The starting design is a nanobody of 119 residues with no confidently predicted position on its target, a glutaredoxin from Gammaproteobacteria. All structures and outcomes here are computed, and none is measured.

The target sequence is: MSEIIIYAKDYCPYCKTAKALMKSLNWQFHEIDVTHNATAFAEMVSLSQRKTVPQIFIKGEHIGGCDDFKAYLKQRGALSVSGDE

The starting nanobody is: QVQLVESGGGLVQAGGSLRLSCGASGTDFSSYAMGWYRQASGKQRELVASINSNGRTVYADSVKGRFTISRDNAKNTVYLQMNSLKPEDTAVYYCKAFQIKKSRRRGYWGQGTQVTVSS

Predicted starting complex, target first:
């Protein structure tokens, strides 16, 4: 699925967590590195209205950051919630 | 193909006001986020203000309280009202339209309009 865009910085832990979740689901994504790209960072801010990374878009819809992405996955049943007990 | 044309730039004394306009053609304007950027001589282009398709705005800290971005989707136009202008606001101002749709990024720039603020 190449309908996912993530704006990220090089050593952002939340960015790494979000990408790891996408990889564990075998989901393809397009990463936009904003660490040293002021134009890409401004694009992220304009589209998301937020100045923090990551910012995730799925099929053009702004999902939010890592916590928002985890919530998105839970709603779709793609992320295991507790239940082990 | 999207074309953007800026207007309203010029020379103004410090403390004065200018209103920039950016007309868009060849696109579904209402689906785009619109932004104003500026580039002073010898510096990198920076975001000044943006307004998304839902009307929500973001401003650079250096212009908050002085500049206001707005859009008129019926006229395919975005505006930048610039009040209390300072010499450091001198720059070429660029309009940008951009969107993400189905994981495709599209961005278009205008030609720029010069704003010069004299002390």
């Amino acid at each position: 699925m190449s309908e996912i865009i993530i704006y990220a910085k090089d050593y952002c832990p939340y960015c790494k967590t979000a990408k790891a979740l996408m990889k564990s689901l075998n989901w393809q994504f397009h990463e936009i590195d904003v660490t040293h790209n002021a134009t890409a960072f401004a694009e992220m801010v304009s589209l998301s209205q937020r100045k923090t990374v990551p910012q995730i878009f799925i099929k053009g819809e702004h999902i939010g950051g890592c916590d928002d992405f985890k919530a998105y996955l839970k709603q779709r049943g793609a992320l295991s919630v507790s239940g082990d007990e | 193909q999207v074309q953007l044309v800026e207007s309203g730039g010029g020379l103004v004394q410090a403390g004065g006001s200018l209103r920039l306009s950016c007309g868009a053609s060849g696109t579904d304007f209402s689906s785009y986020a619109m932004g104003w950027y500026r580039q002073a001589s010898g510096k990198q282009r920076e975001l000044v203000a943006s307004i998304n398709s839902n009307g929500r705005t973001v401003y650079a800290d250096s212009v908050k309280g002085r500049f206001t971005i707005s859009r008129d989707n019926a006229k395919n136009t975005v505006y930048l009202q610039m009040n209390s202008l300072k010499p450091e606001d001198t720059a070429v101002y660029y309009c940008k339209a951009f969107q993400i749709k189905k994981s495709r990024r599209r961005g278009y720039w205008g030609q720029g309009t010069q704003v010069t603020v004299s002390s």

Numbering runs sequentially along each chain, without an antibody scheme. Residues belong to the binder unless marked as the target's. Each mutant is compared with the parent sequence, the best design so far.

Does predicted binding improve or worsen with alanine in place of Ser50, methionine in place of Lys102 and lysine in place of Arg105? It worsens. CDR2 loses a hydroxyl and CDR3 a positive charge, but neither design settles on the target, so no contacts explain the drop.

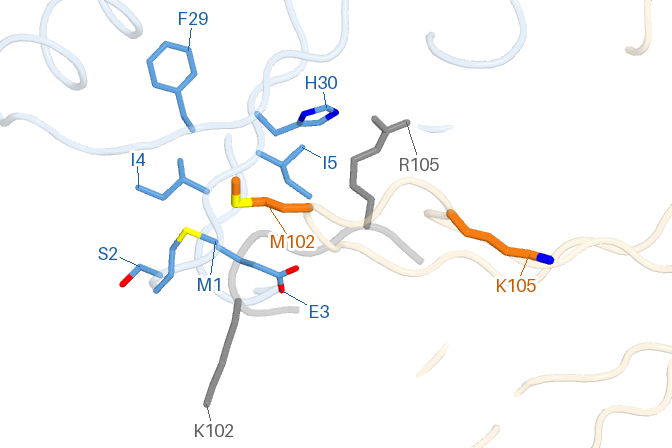
Methionine 102 and lysine 105 near target Met1 to Ile5, Phe29 and His30, with old side chains gray, new ones orange and target residues blue. In every panel, a dashed line is a polar contact in that particular model; some don't hold up in repeat predictions, and the text doesn't count them.

Is a mutant with phenylalanine in place of Tyr59, tyrosine in place of Gln99 and glutamate in place of Arg105 a better predicted binder? No, it is worse. The substitutions remove a CDR2 hydroxyl, add a ring to CDR3 and reverse a charge there, again without a reliable pose to interpret.

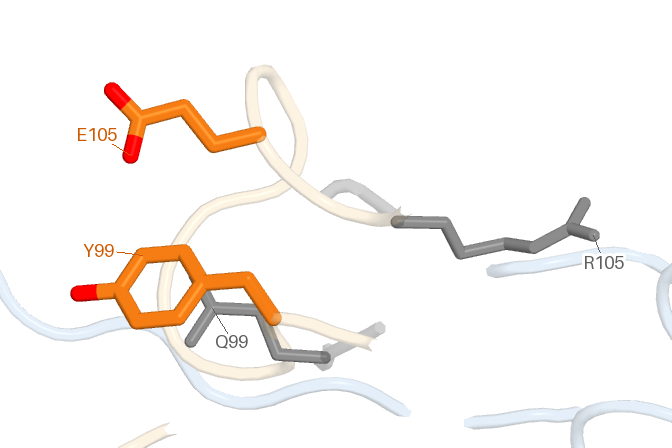
Glutamate 105 and tyrosine 99, with no target residue close enough to draw.

Which should bind more tightly, the parent sequence or a mutant with aspartate in place of Val58, arginine in place of Lys102 and proline in place of Arg104? The parent sequence, by prediction. An acid in CDR2 and a stiffening proline in CDR3 leave the placement unresolved and the cause unknown.

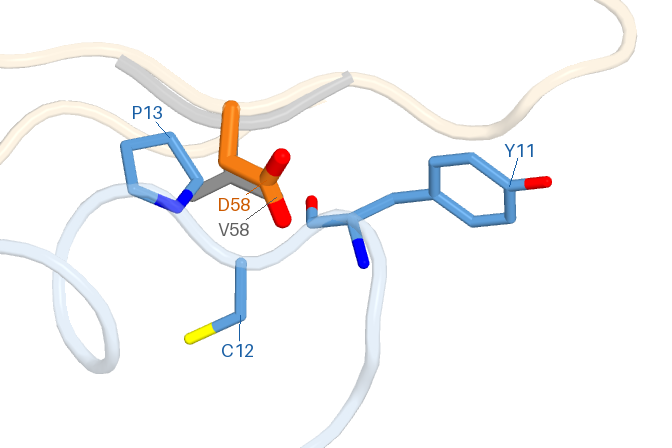
Aspartate 58 near target Tyr11, Cys12 and Pro13.

How does a mutant with lysine in place of both Asn54 and Gln99, and arginine in place of Lys102, rank against the parent sequence? It is predicted to bind more strongly, and all three substitutions are kept. A defined pose appears, in which CDR3's Arg102 forms a salt bridge with target Glu3 and a backbone hydrogen bond with target Gly60. Lys99 grazes target Leu47, while Lys54 in CDR2 has no steady partner. Arg102 also occurs in the previous mutant, so it does not guarantee a gain.

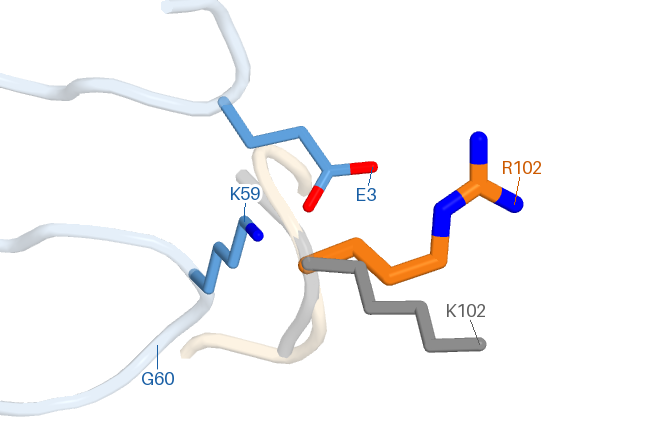
Arginine 102 with target Glu3, Lys59 and Gly60.

Does predicted binding rise with asparagine in place of Ala33, lysine in place of Arg102 and aspartate in place of Gly107? No, it falls sharply, and the pose is lost. Lysine may hold target Glu3 less well than arginine's forked tip, or asparagine may crowd target Ser46 and Leu47, which CDR1's Ala33 just reaches. Gly107 has no steady contact to lose.

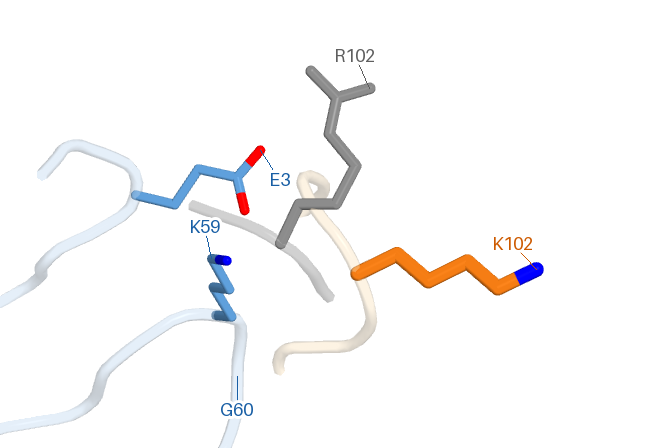
Lysine 102 with target Glu3, Lys59 and Gly60.

How would affinity compare with lysine in place of Arg56, leucine in place of Ile100 and aspartate in place of Ser103? It is predicted to be roughly unchanged, and the parent sequence stays. Leu100 keeps isoleucine's hydrophobic contacts with target Ile5, Leu47 and Phe57, though not the one with Gly60. Lys56 rests more fully against target Gln49, and Asp103, like the serine, lies against target Glu3.

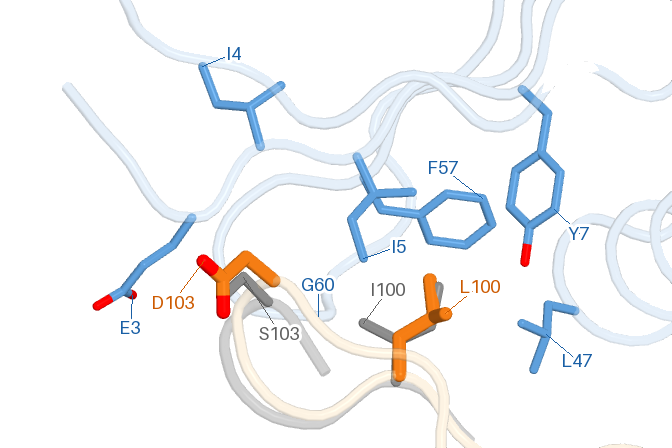
Leucine 100 and aspartate 103 with target Glu3, Ile5, Leu47, Phe57 and Gly60.

Is modelled binding helped or hurt by glutamate in place of Ser50, isoleucine in place of Lys96 and tyrosine in place of Ile100? It is badly hurt, and no dependable pose remains. Isoleucine cannot replace Lys96's salt bridge with target Glu43. Glutamate may also be too large where Ser50 meets target Ser46, as may tyrosine in the hydrophobic patch.

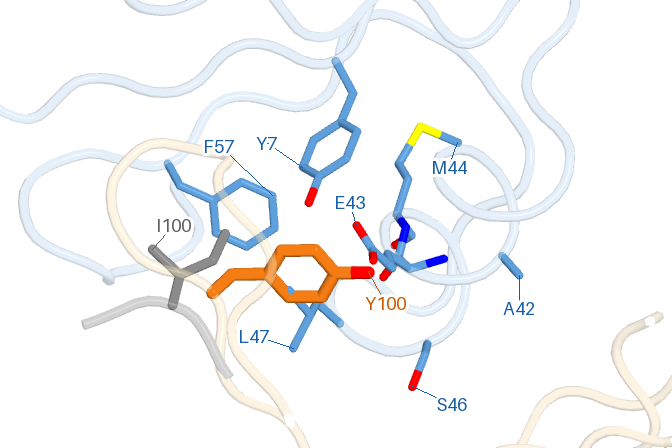
Tyrosine 100 with target Tyr7, Glu43, Leu47 and Phe57.

Would you agree that glutamine in place of both Ile100 and Arg102, with valine in place of Ser103, makes a better binder? The prediction disagrees: it is far worse, with no settled position. Glutamine brings a polar amide to the hydrophobic patch at 100 and lacks the charge that pairs 102 with target Glu3, which Ser103 also touches. Either change could matter.

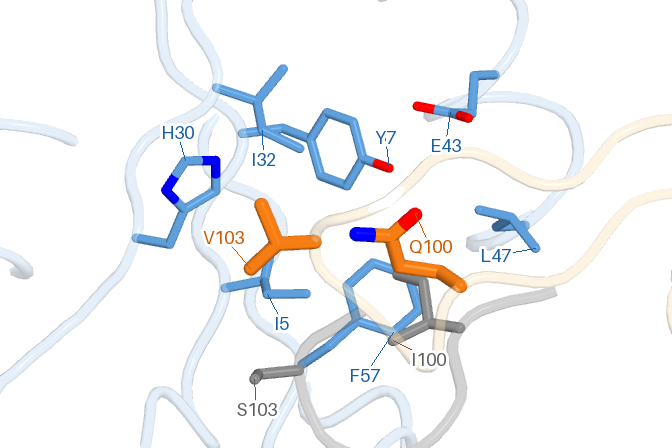
Glutamine 100 and valine 103 with target Ile5, Tyr7, Ile32, Leu47 and Phe57.

Between the parent sequence and a mutant with glutamine in place of both Ser50 and Arg56, and tryptophan in place of Phe98, which has the tighter predicted binding? The parent sequence, by far. Ser50 and Phe98 sit against the target helix bearing Glu43, Ser46 and Leu47, so added bulk may be why the pose dissolves. Arg56 has only a glancing contact with target Gln49 to give up.

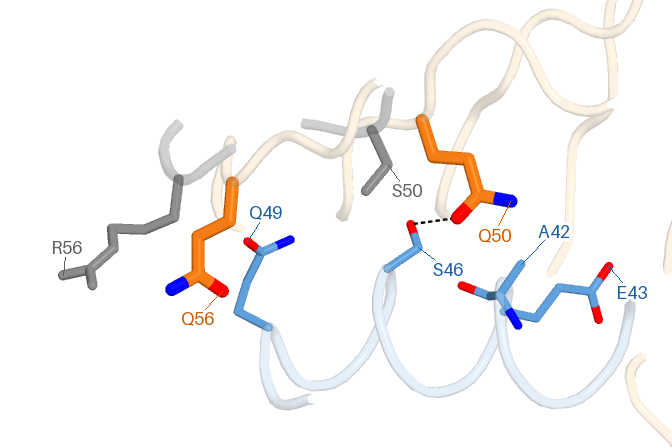
Glutamines 50 and 56 with target Ala42, Glu43, Ser46 and Gln49.

Where does a mutant with isoleucine in place of Phe98, histidine in place of Ile100 and tyrosine in place of Arg105 rank? Far below the parent sequence in predicted binding, with its placement uncertain. It gives up the ring against target Glu43 and Leu47, makes position 100 more polar, and removes Arg105's salt bridge with target Glu43. These effects cannot be separated.

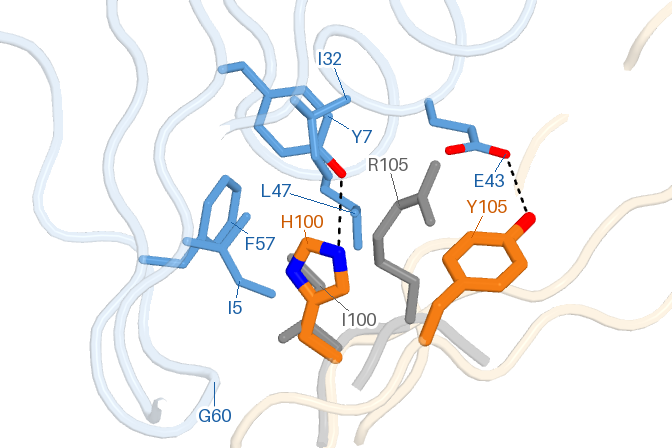
Histidine 100 and tyrosine 105 with target Ile5, Ile32, Glu43, Leu47 and Phe57.

Is there a rise in computed binding with serine in place of Asn52, lysine in place of Arg56 and valine in place of Ile100? No, it drops steeply, and the pose goes. Lys56 is tolerated in an earlier mutant, so suspicion falls on the other two: serine may not reach target Gln49 as Asn52 does, and valine may underfill the hydrophobic patch.

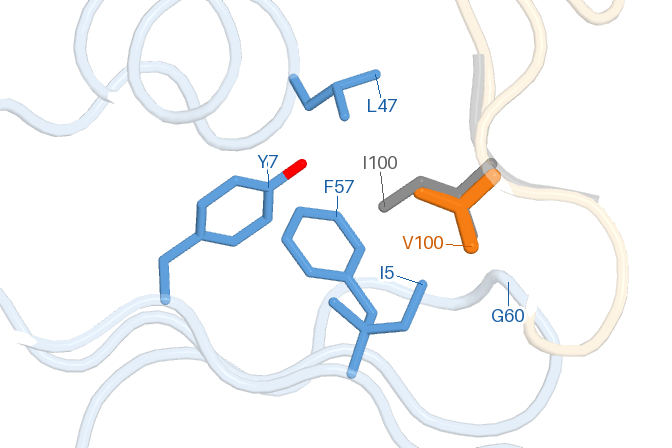
Valine 100 with target Ile5, Tyr7, Leu47, Phe57 and Gly60.

Imagine serine in place of Val58, proline in place of Phe98 and leucine in place of Arg104: how would affinity compare? It is predicted to be much lower, with no clear binding position. Arg104 has no steady partner, so likelier causes are the loss of Val58's packing against target Val45 and Gln49, or proline's removal of the ring and constraint on the backbone.

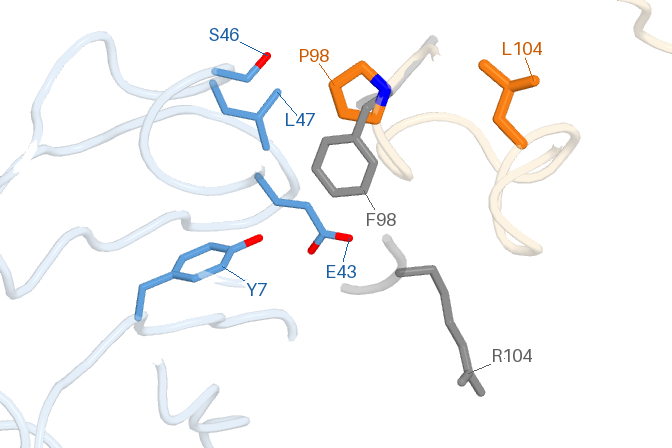
Proline 98 and leucine 104 with target Tyr7, Glu43, Ser46 and Leu47.

Does predicted binding improve or worsen with asparagine in place of Arg56, glycine in place of both Lys101 and Arg104, and leucine in place of Arg105? It improves greatly, and this becomes the parent sequence. Asn56 turns a glancing contact with target Gln49 into a hydrogen bond. The glycines replace side chains without steady partners: Gly101 makes a backbone hydrogen bond with target Gly60, and Gly104 brushes target Ser2 and Ile5. Leu105 gives up the salt bridge and lightly touches target Met1, Ile5, Tyr7, Ile32 and Leu47.

The pose also shifts. Framework Tyr37 trades target Ala42 for Thr39 and hydrogen-bonds to target Glu43, and the binder's own Leu47 gains a backbone hydrogen bond with target Thr39. Ser50 stops packing against target Ser46, and Val58 leaves target Gln49. A more flexible, less charged CDR3 may permit this fit, though no single substitution can be credited.

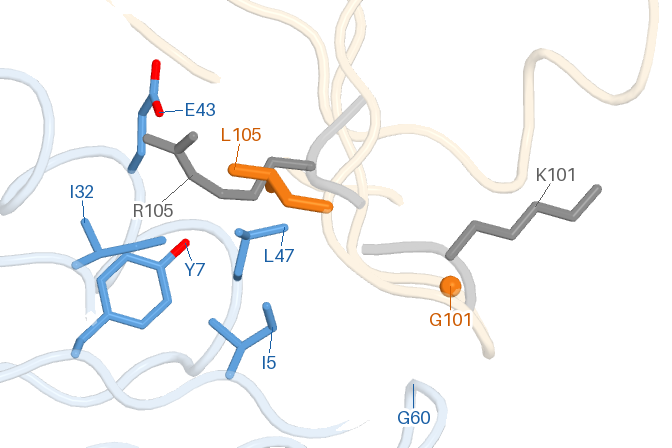
Leucine 105 and glycine 101 with target Ile5, Tyr7, Ile32, Glu43, Leu47 and Gly60.

Does the claim of better binding hold for glycine in place of Val58, serine in place of Phe98 and tyrosine in place of Gly101? No, the mutant is predicted to be far worse and has no reliable pose. It strips two hydrophobic side chains from the target helix, where Val58 covers Ala42, Val45 and Ser46. Tyrosine may also hinder the backbone's approach to target Gly60.

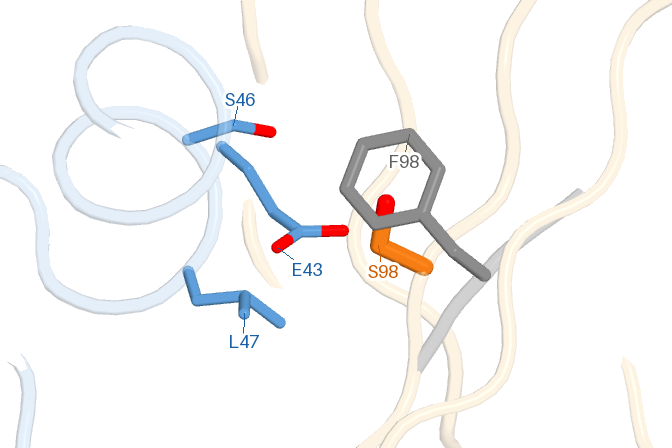
Serine 98 with target Glu43, Ser46 and Leu47.

Which is expected to bind more tightly, the parent sequence or a mutant with arginine in place of both Ala33 and Gly104, and leucine in place of Phe98? The parent sequence, by a wide margin; the mutant finds no firm position. Long, charged side chains may crowd target Ser46 and Leu47 at 33, or Ser2 and Ile5 at 104, and leucine lacks phenylalanine's flat face.

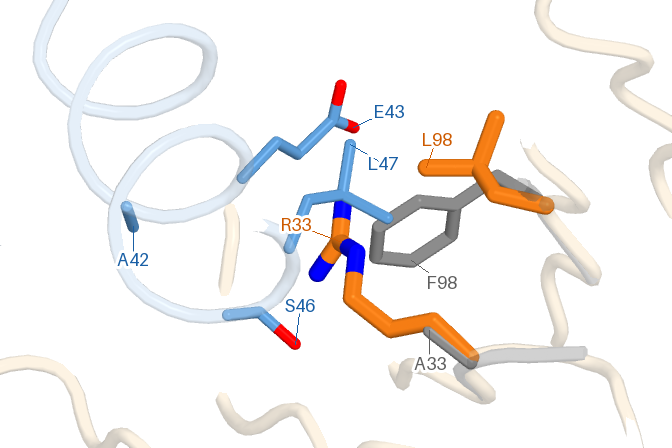
Leucine 98 and arginine 33 with target Ala42, Glu43, Ser46 and Leu47.

How does a mutant with aspartate in place of Ser53, leucine in place of Arg106 and glutamate in place of Gly107 rank? It is predicted to be stronger, and all three are carried forward. Their own contacts do not explain this: none of these positions has a steady partner beforehand, and Glu107 merely arrives near the like charge of target Glu43. The benefit may be indirect, since Ser103 and Gly104 gain backbone hydrogen bonds with target Ser2.

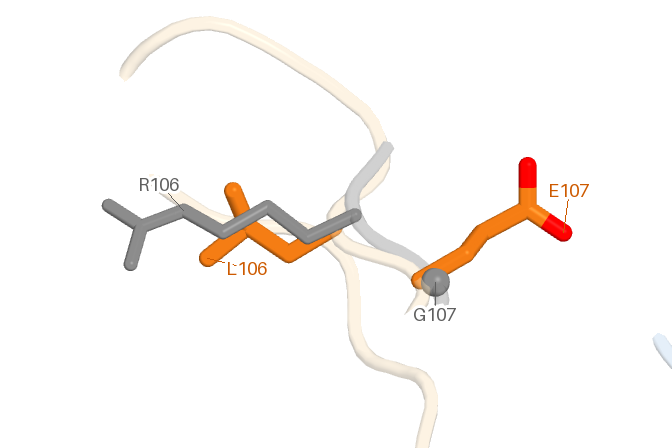
Glutamate 107 and leucine 106, with no target residue close enough to draw.

Does predicted binding rise with tyrosine in place of Phe98, leucine in place of Ile100 and aspartate in place of Gly101? No, it falls sharply, and the pose is lost. Leucine is tolerated on the hydrophobic patch in an earlier background, which points tentatively to the new hydroxyl against the target helix, or to an acid where glycine meets target Gly60.

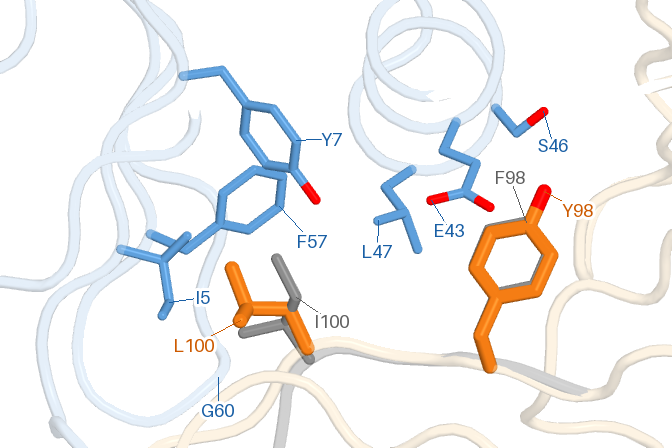
Leucine 100 and tyrosine 98 with target Ile5, Tyr7, Glu43, Ser46, Leu47, Phe57 and Gly60.

The best design is the mutant that introduces Asp53, Leu106 and Glu107. It also retains Lys54, Asn56, Lys99, Gly101, Arg102, Gly104 and Leu105, has a confidently modelled interface, and is predicted to bind far better than the start.

Its sequence is: QVQLVESGGGLVQAGGSLRLSCGASGTDFSSYAMGWYRQASGKQRELVASINDKGNTVYADSVKGRFTISRDNAKNTVYLQMNSLKPEDTAVYYCKAFKIGRSGLLEYWGQGTQVTVSS

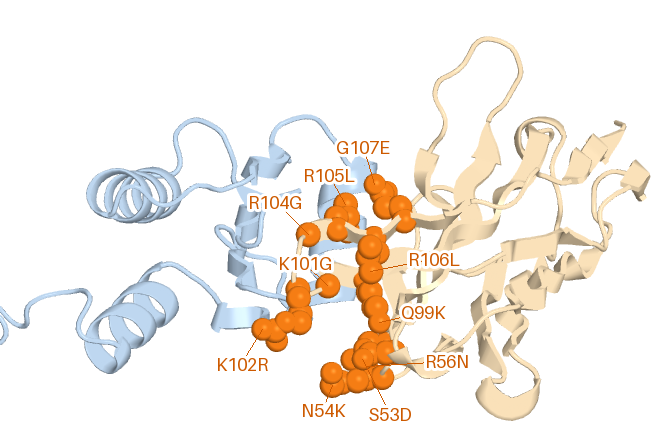
The final complex, with the target pale blue, the binder pale orange and side chains that differ from the start as orange spheres.

The predictions favor a hydrophobic center: Phe98 against target Glu43, Ser46 and Leu47, and a medium aliphatic side chain, preferably Ile100, on target Ile5, Tyr7, Leu47 and Phe57. Along the target helix they favor Lys96 and Tyr37 as partners for Glu43, with the binder's Leu47 and Val58 covering target Thr39, Ala42 and Val45. Short polar side chains suit CDR2, where Ser50 and Asn52 hydrogen-bond to target Ser46, and Asn56 to target Gln49.

In CDR3 they favor glycines at 101 and 104, with the backbone bonding to target Gly60 and Ser2. Charge pairing is a less certain guide, since Arg102 ends up against the like-charged target Lys59 and Glu107 near target Glu43. The predictions discourage replacing Phe98, putting polar or aromatic residues at 100, enlarging 33, 50 or 101, and shrinking 58, although each warning rests on mutants with several substitutions at once.